Scientist: The target is a TIGR03067 domain-containing protein from Rhodanobacter: MPHTHDTFAADASARDLAALQGTWEQVDFEENGVANPPDIHGAPGAITVIRGQHFEVRTIEGGLLLEGSFEIDASATPKAITWTDSMGSDAGKPLPAIYTLDGDRFVFIASDEGMPRPQVFRTTQGQTMRSFVRK

The starting nanobody, numbered sequentially along its chain, is: QVQLQESGGGLVQAGGSLRLSCAASGRTDSINEMAWFRQTPGKEREFVAAIDVKSDDTLYADSVKGRLTISRGNAKNTVSLQMNVLKPDDTAVYYCAAIVPERVGVQTYWGQGTQVTVSS

Folding the sequences together gives this model.
Amino acid sequence: MPHTHDTFAADASARDLAALQGTWEQVDFEENGVANPPDIHGAPGAITVIRGQHFEVRTIEGGLLLEGSFEIDASATPKAITWTDSMGSDAGKPLPAIYTLDGDRFVFIASDEGMPRPQVFRTTQGQTMRSFVRK
Amino acid sequence: QVQLQESGGGLVQAGGSLRLSCAASGRTDSINEMAWFRQTPGKEREFVAAIDVKSDDTLYADSVKGRLTISRGNAKNTVSLQMNVLKPDDTAVYYCAAIVPERVGVQTYWGQGTQVTVSS
């Protein structure tokens, strides 16, 4: 049976959602056009745990730093993800973003609430990009 | 969007004291913790001390306990490291760090470092 367009889009997002599950280590950070790597000299980085459509950011010792939810659309070009922190200064604000997911590498770039969704993986004012490797 | 500037480093004889200072600017209301790390050539950066900016709870590496003290400065988003009874092994570049949970993650911001040299 051929898939409809809606069924095909849902299949693609379900595959990427499954691939996102697990534990990720942040290895790169860029904000407002400025690269600022988090662990140049072995300083502790945070880990991100994805379960379902929920994320938690924790210290190496397991302390919770940040959590929230997300929705993806893997049929979009670029692939779209929208993050909503449940705590902190961005609590409740949908952050429109795009992502790439390639095996054990995950990268997203997000705009602040109310700004246009990014189209490229290079930040400008009001944008944040994070790069992860699977743990 | 957090900038850190250390000051107070220098040359001191063993047994002496120094006081390091670090001032944070930019988006400072998002800072969760401030900390001091140090690094000698050929070694990884090592933790020295941290302070939670809301609770003022502190944490120290075992190697510096009782000799080094982290505290909040008079100005908002300023921390100090009082260093007493200094040893040649304390010779290092000392870095200030700010830990900020923001926008789907966390970022550690670093200063440029200040050299402390303890002569015997």
């Amino acid at each position: 049976m051929p898939h409809t367009h809606d069924t095909f889009a849902a299949d693609a997002s379900a595959r990427d959602l499954a691939a996102l599950q697990g534990t990720w280590e942040q290895v790169d950070f860029e904000e407002n056009g400025v690269a600022n790597p988090p662990d140049i000299h072995g300083a502790p980085g945070a880990i991100t745990v994805i379960r379902g459509q929920h994320f938690e950011v924790r210290t190496i010792e397991g302390g919770l730093l940040l959590e929230g939810s997300f929705e993806i659309d893997a049929s979009a070009t670029p692939k779209a993800i929208t993050w909503t922190d449940s705590m902190g200064s961005d609590a409740g604000k949908p952050l429109p973003a795009i992502y790439t997911l390639d095996g054990d590498r995950f990268v997203f770039i997000a705009s602040d609430e109310g700004m246009p969704r990014p189209q490229v993986f290079r930040t400008t004012q009001g944008q944040t990009m994070r790069s992860f490797v699977r743990k | 969007q957090v900038q850190l500037q250390e000051s107070g480093g220098g040359l001191v004889q063993a047994g002496g004291s120094l006081r390091l200072s670090c001032a944070a600017s930019g988006r400072t209301d998002s800072i969760n913790e401030m900390a001091w790390f140090r690094q000698t050539p050929g070694k990884e950066r090592e933790f020295v001390a941290a302070i939670d900016v809301k609770s003022d709870d502190t944490l120290y590496a075992d190697s510096v306990k009782g000799r080094l003290t982290i505290s909040r400065g008079n100005a908002k988003n300023t921390v100090s490291l009082q260093m007493n009874v200094l040893k040649p092994d304390d010779t290092a570049v000392y870095y200030c760090a700010a830990i900020v949970p923001e926008r789907v993650g966390v970022q550690t911001y670093w200063g440029q470092g200040t050299q402390v040299t303890v002569s015997s």

All structures and binding effects here are computed, not measured.

What happens when the binder's CDR3 takes valine 104 to histidine, valine 106 to isoleucine and tyrosine 109 to histidine?

Colleague: Computed binding goes down, so the starting design remains the incumbent. Val104 rests against the target's Phe55, Trp83 and Phe108, Val106 meets its Val57 and Leu65, and Tyr109 only grazes the surface. Polar histidine may suit that aromatic cluster poorly, but the mutant cannot be placed reliably.

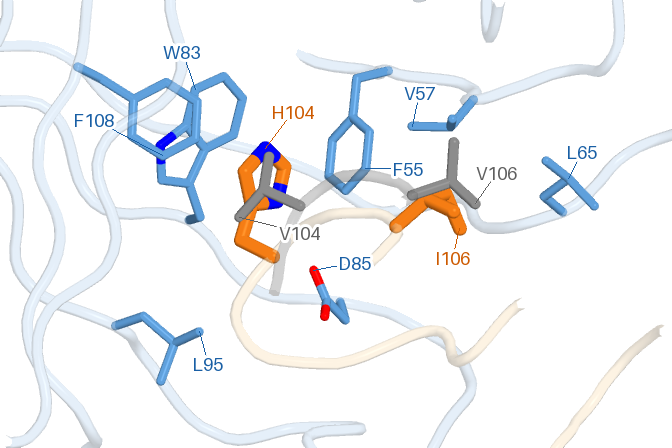
Valine 104 to histidine and valine 106 to isoleucine near Phe55, Trp83 and Leu65, with old side chains gray, new ones orange and target residues blue. Here and below, any dashes link polar atoms that lie close in one sampled model; the text follows the consensus of the predictions, so the two can differ.

Scientist: What about valine 104 to leucine with glutamine 107 to phenylalanine?

Colleague: That is a poorer predicted binder and is dropped. Leucine stays hydrophobic but might crowd the aromatic cluster, while phenylalanine replaces a glutamine lying against the target's Phe29. With the pose uncertain, either could be responsible.

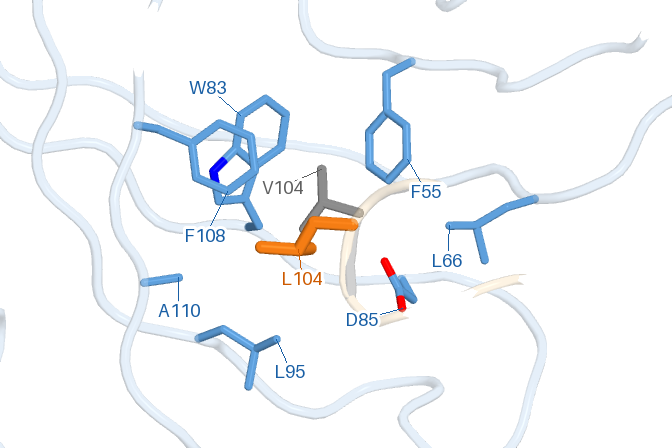
Valine 104 to leucine near the target's Phe55, Trp83 and Phe108.

Scientist: And tyrosine 109 to leucine alone?

Colleague: It ranks about the same, and the incumbent stays. Tyrosine just brushes the target's Phe29 and Glu31, and leucine makes no lasting contact, so this position appears to contribute little.

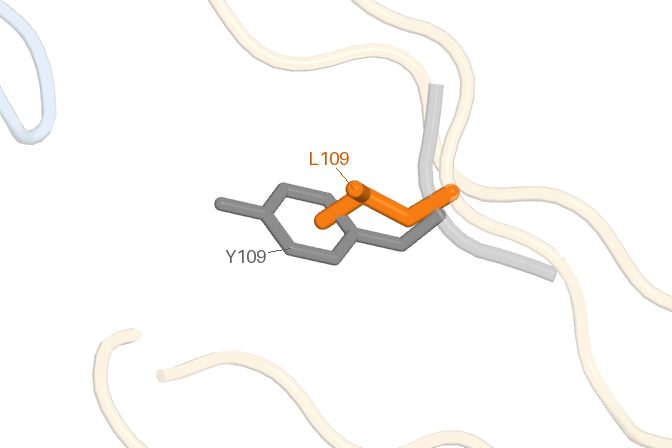
Tyrosine 109 to leucine, with the old binder laid onto the new pose and no target residue close enough to draw.

Scientist: How does glutamate 102 to tyrosine fare in CDR3?

Colleague: It is predicted to improve binding and becomes the incumbent. Glutamate puts a negative charge near the target's Glu31. Tyrosine lies against Glu31 and hydrogen-bonds to it, keeping the backbone bond to the target's Arg130. Trading repulsion for a favorable contact probably explains the gain. The binder's Phe47 and Leu59 also pick up the target's Ile60 and Glu61, respectively.

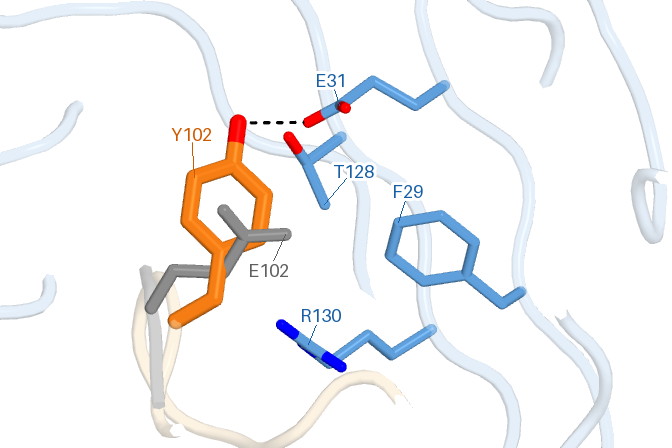
Glutamate 102 to tyrosine beside the target's Glu31 and Arg130.

Scientist: On that background, what of aspartate 52 to tyrosine, arginine 103 to tyrosine and tyrosine 109 to glutamate?

Colleague: Computed binding falls sharply, and the mutant is discarded. Asp52, in CDR2, and Tyr109 have no persistent contacts. Arg103, in CDR3, forms a salt bridge with the target's Asp112, hydrogen-bonds to Thr128 and the Gly126 backbone, and leans on Leu95. Its loss is the likeliest cause, though no dependable pose emerges.

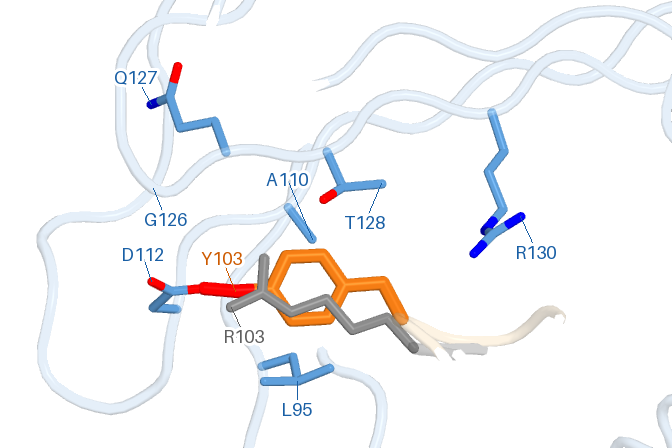
Arginine 103 to tyrosine near the target's Leu95, Asp112 and Thr128.

Scientist: Suppose arginine 103 to tyrosine comes with tyrosine 109 to methionine instead?

Colleague: This too is a far poorer predicted binder, with an unresolved pose, and the incumbent holds. The shared mutation strengthens the suspicion that Asp112 needs a positive partner, which tyrosine cannot supply.

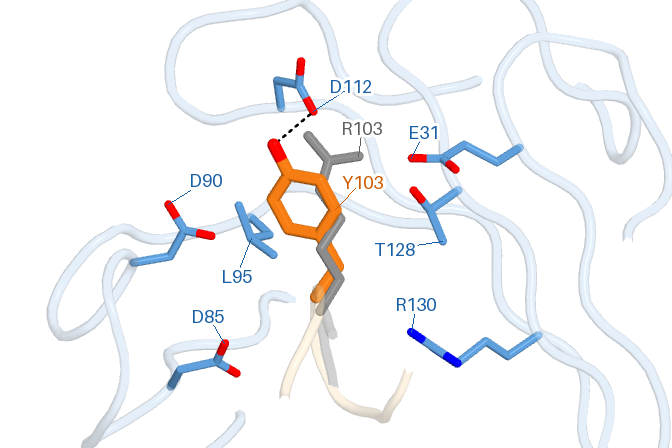
Arginine 103 to tyrosine near the target's Glu31, Asp112 and Thr128.

Scientist: What do glycine 105 to isoleucine and valine 106 to threonine do in CDR3?

Colleague: They are expected to reduce affinity and are not kept. Gly105 sits just within reach of the target's Val57, Leu66 and Arg130, where a branched side chain may not fit. Threonine adds a hydroxyl where Val106 meets the target's nonpolar Ala46 and Leu65. The mutant's placement is too doubtful to separate these explanations.

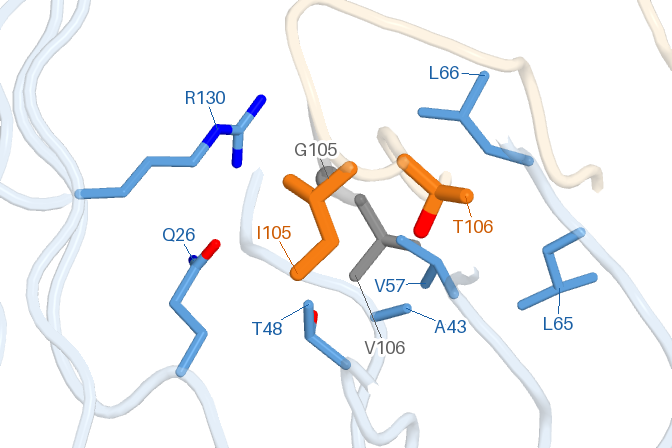
Glycine 105 to isoleucine and valine 106 to threonine near the target's Val57, Leu65 and Arg130.

Scientist: And valine 104 to alanine?

Colleague: Computed binding is essentially unchanged, so valine stays. Alanine still reaches the target's Phe55, Trp83 and Phe108, and its backbone hydrogen-bonds to Asp85. A small nonpolar side chain seems sufficient here.

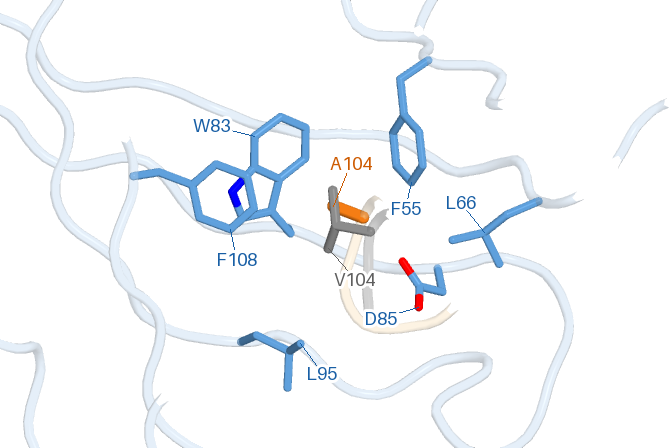
Valine 104 to alanine among the target's Phe55, Trp83 and Phe108.

Scientist: How about aspartate 52 to phenylalanine with glycine 105 to serine?

Colleague: The pair is expected to enhance affinity and makes the new incumbent. Phenylalanine settles against the target's loop residue Gly63, where aspartate had no stable contact. Serine sits against Arg130, which glycine only skimmed. The binder's Arg103 adds hydrogen bonds to Asp85 and the Ser111 backbone, while its Val106 swaps a backbone bond with Arg130 for one with Gly42. Either mutation could account for the gain.

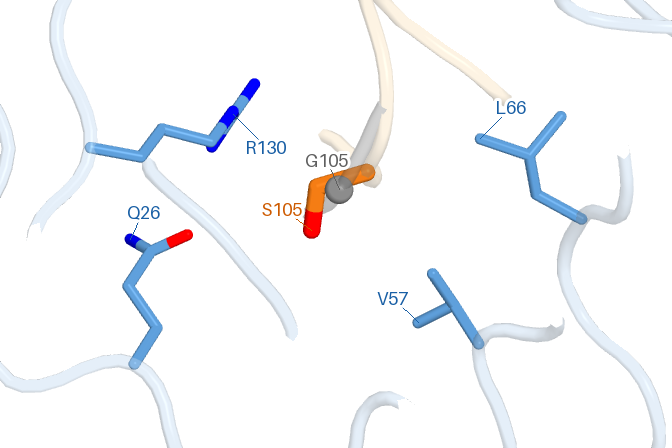
Glycine 105 to serine near the target's Val57, Leu66 and Arg130.

Scientist: From there, what about arginine 103 to leucine and, also in CDR3, threonine 108 to histidine?

Colleague: That ranks far worse and is set aside. Leucine finds the target's Trp83, Phe108 and Ala110, but arginine's salt bridges to Glu31 and Asp112 vanish. Histidine loses threonine's hydrogen bond to the target's Gly42 backbone, and the whole pose shifts. Hydrophobic contact apparently cannot make up for these polar interactions.

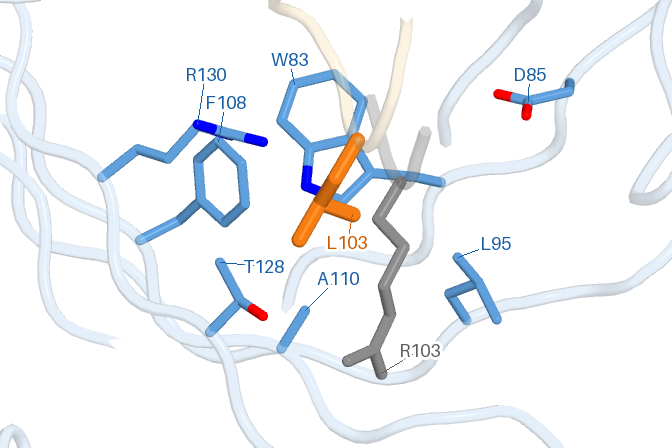
Arginine 103 to leucine near the target's Trp83, Phe108 and Ala110.

Scientist: And phenylalanine 52 to valine with serine 105 to threonine?

Colleague: They are predicted to impair binding greatly, so the incumbent stands. Valine loses the contact with the target's Gly63. Threonine actually gains contacts, touching Val57 and Phe132 and hydrogen-bonding to Arg130, though the binder's Arg103 loses its bond to Ser111. Branching at 105 may strain the loop, but the contacts don't explain so large a drop.

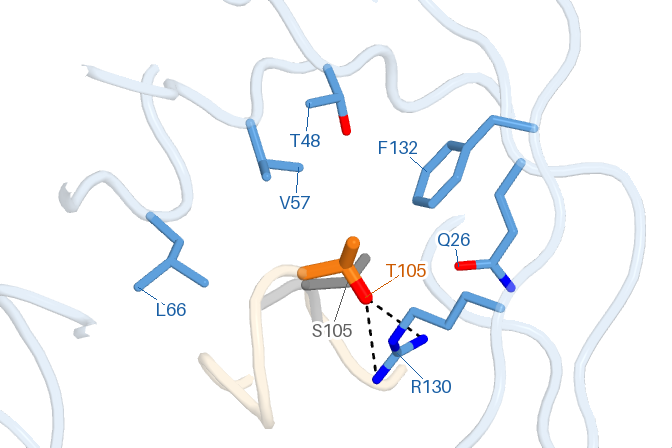
Serine 105 to threonine near the target's Val57, Arg130 and Phe132.

Scientist: What comes of asparagine 32 to lysine, lysine 54 to alanine and valine 104 to alanine?

Colleague: Computed binding holds roughly level, and none is carried forward. In CDR1, lysine merely skirts the target's Leu64, Leu65 and Met87, as asparagine does. Position 54, in CDR2, has no regular contact either way. Ala104 loses the target's Phe55 but keeps Trp83 and Phe108, again suggesting that a smaller residue is tolerated.

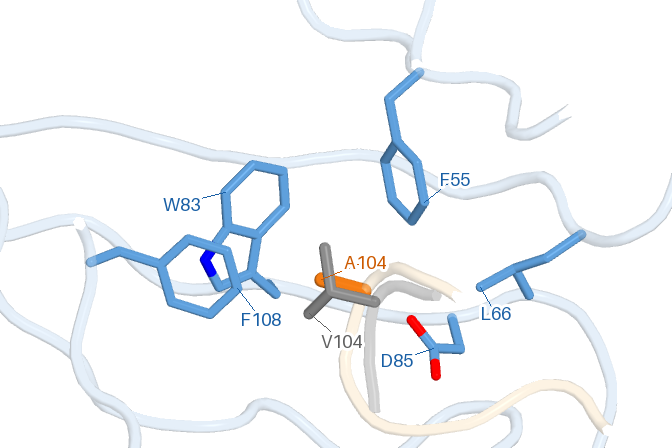
Valine 104 to alanine near the target's Phe55, Trp83 and Phe108.

Scientist: And phenylalanine 52 to leucine by itself?

Colleague: It is a comparable predicted binder, leaving the incumbent in place. Leucine gives up the target's Gly63 and only grazes Leu64, so neither the aromatic ring nor that contact looks essential.

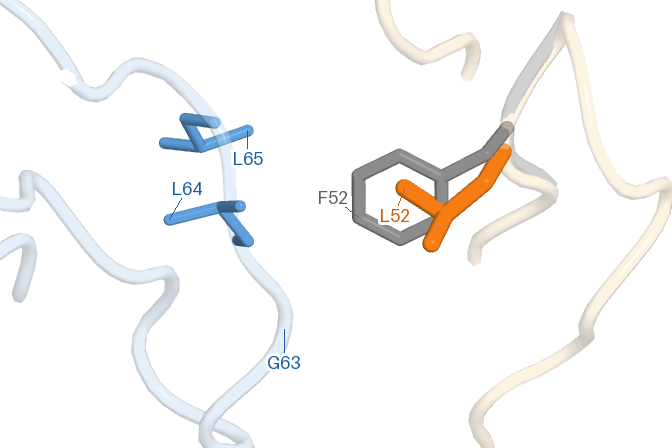
Phenylalanine 52 to leucine beside the target's Gly63, Leu64 and Leu65.

Scientist: What about phenylalanine 52 to isoleucine with arginine 103 to glutamine?

Colleague: This mutant ranks worse and is not retained. Isoleucine makes no consistent contact. Glutamine hydrogen-bonds to the target's Asp112 and Thr128 but cannot form arginine's salt bridges. Keeping some polar bonds may be why the predicted loss is milder than in the mutants with tyrosine or leucine at 103, although the accompanying mutations differ.

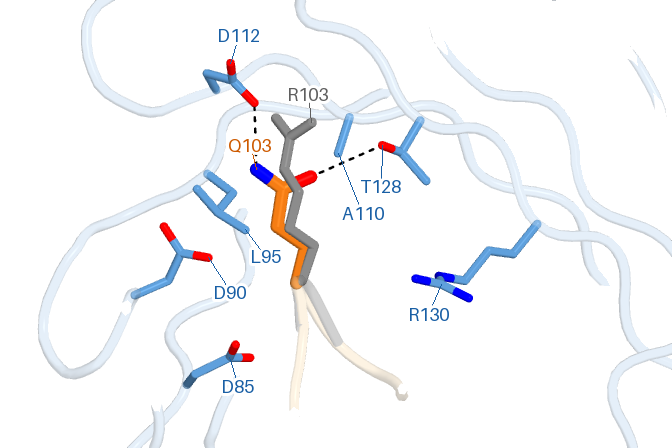
Arginine 103 to glutamine near the target's Leu95, Asp112 and Thr128.

Scientist: And serine 30 to aspartate, asparagine 32 to lysine and phenylalanine 52 to leucine?

Colleague: Computed binding goes up, and this becomes the incumbent. In CDR1, Asp30 reaches the target's Gly88, where serine had no firm contact, and Lys32 now lies along Leu65, plausibly using its long hydrocarbon stem. Leu52 meets Gly63 as phenylalanine does. Since leucine alone changes little, the CDR1 mutations probably contribute, but their shares are unknown.

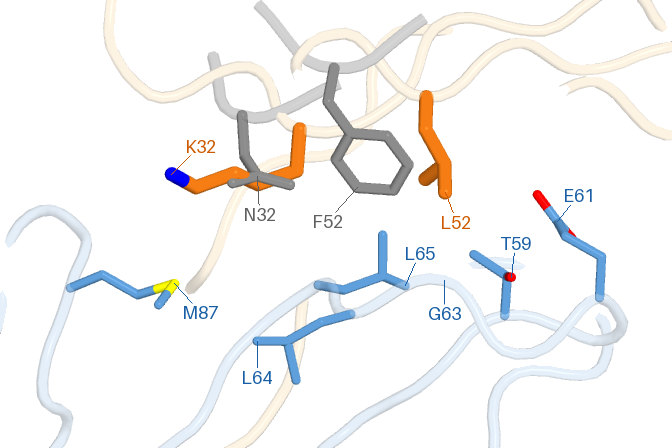
Phenylalanine 52 to leucine and asparagine 32 to lysine near the target's Gly63, Leu65 and Met87.

Scientist: Which design is best overall?

Colleague: That last mutant, a far better predicted binder than the start, with a confidently modelled interface. It carries Asp30, Lys32, Leu52, Tyr102 and Ser105: QVQLQESGGGLVQAGGSLRLSCAASGRTDDIKEMAWFRQTPGKEREFVAAILVKSDDTLYADSVKGRLTISRGNAKNTVSLQMNVLKPDDTAVYYCAAIVPYRVSVQTYWGQGTQVTVSS

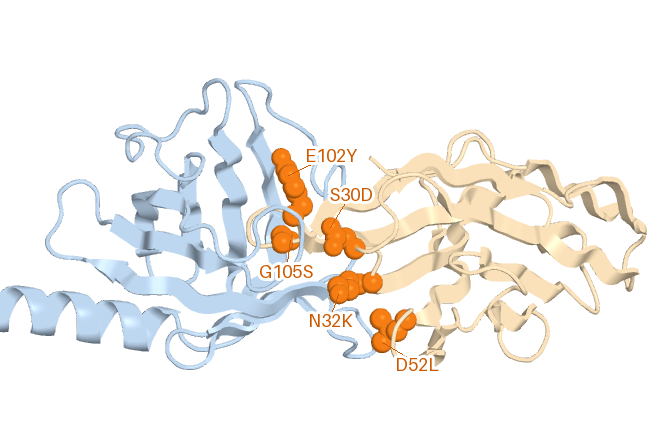
The final complex, with the target pale blue, the binder pale orange and side chains that differ from the start as orange spheres.

Scientist: So what does this target want from a binder?

Colleague: The predictions favor a CDR3 anchored on the target's strands. Position 102 suits a neutral hydrogen-bonding residue such as tyrosine beside Glu31. Position 103 favors arginine, pairing with Asp112 and bonding to nearby backbone. Position 104 takes valine or alanine against Phe55, Trp83 and Phe108. Small serine fits at 105 against Arg130, and nonpolar valine at 106 against Leu65.

Around that core, the predictions favor leucine or phenylalanine at 52 near Gly63, and Asp30 with Lys32 near Gly88 and Leu65, while 109 seems to matter little. They argue against a negative charge at 102 and against replacing Arg103. Larger residues at 104 and beta-branched ones at 52 or 105 also look unfavorable, though these appear only alongside other mutations.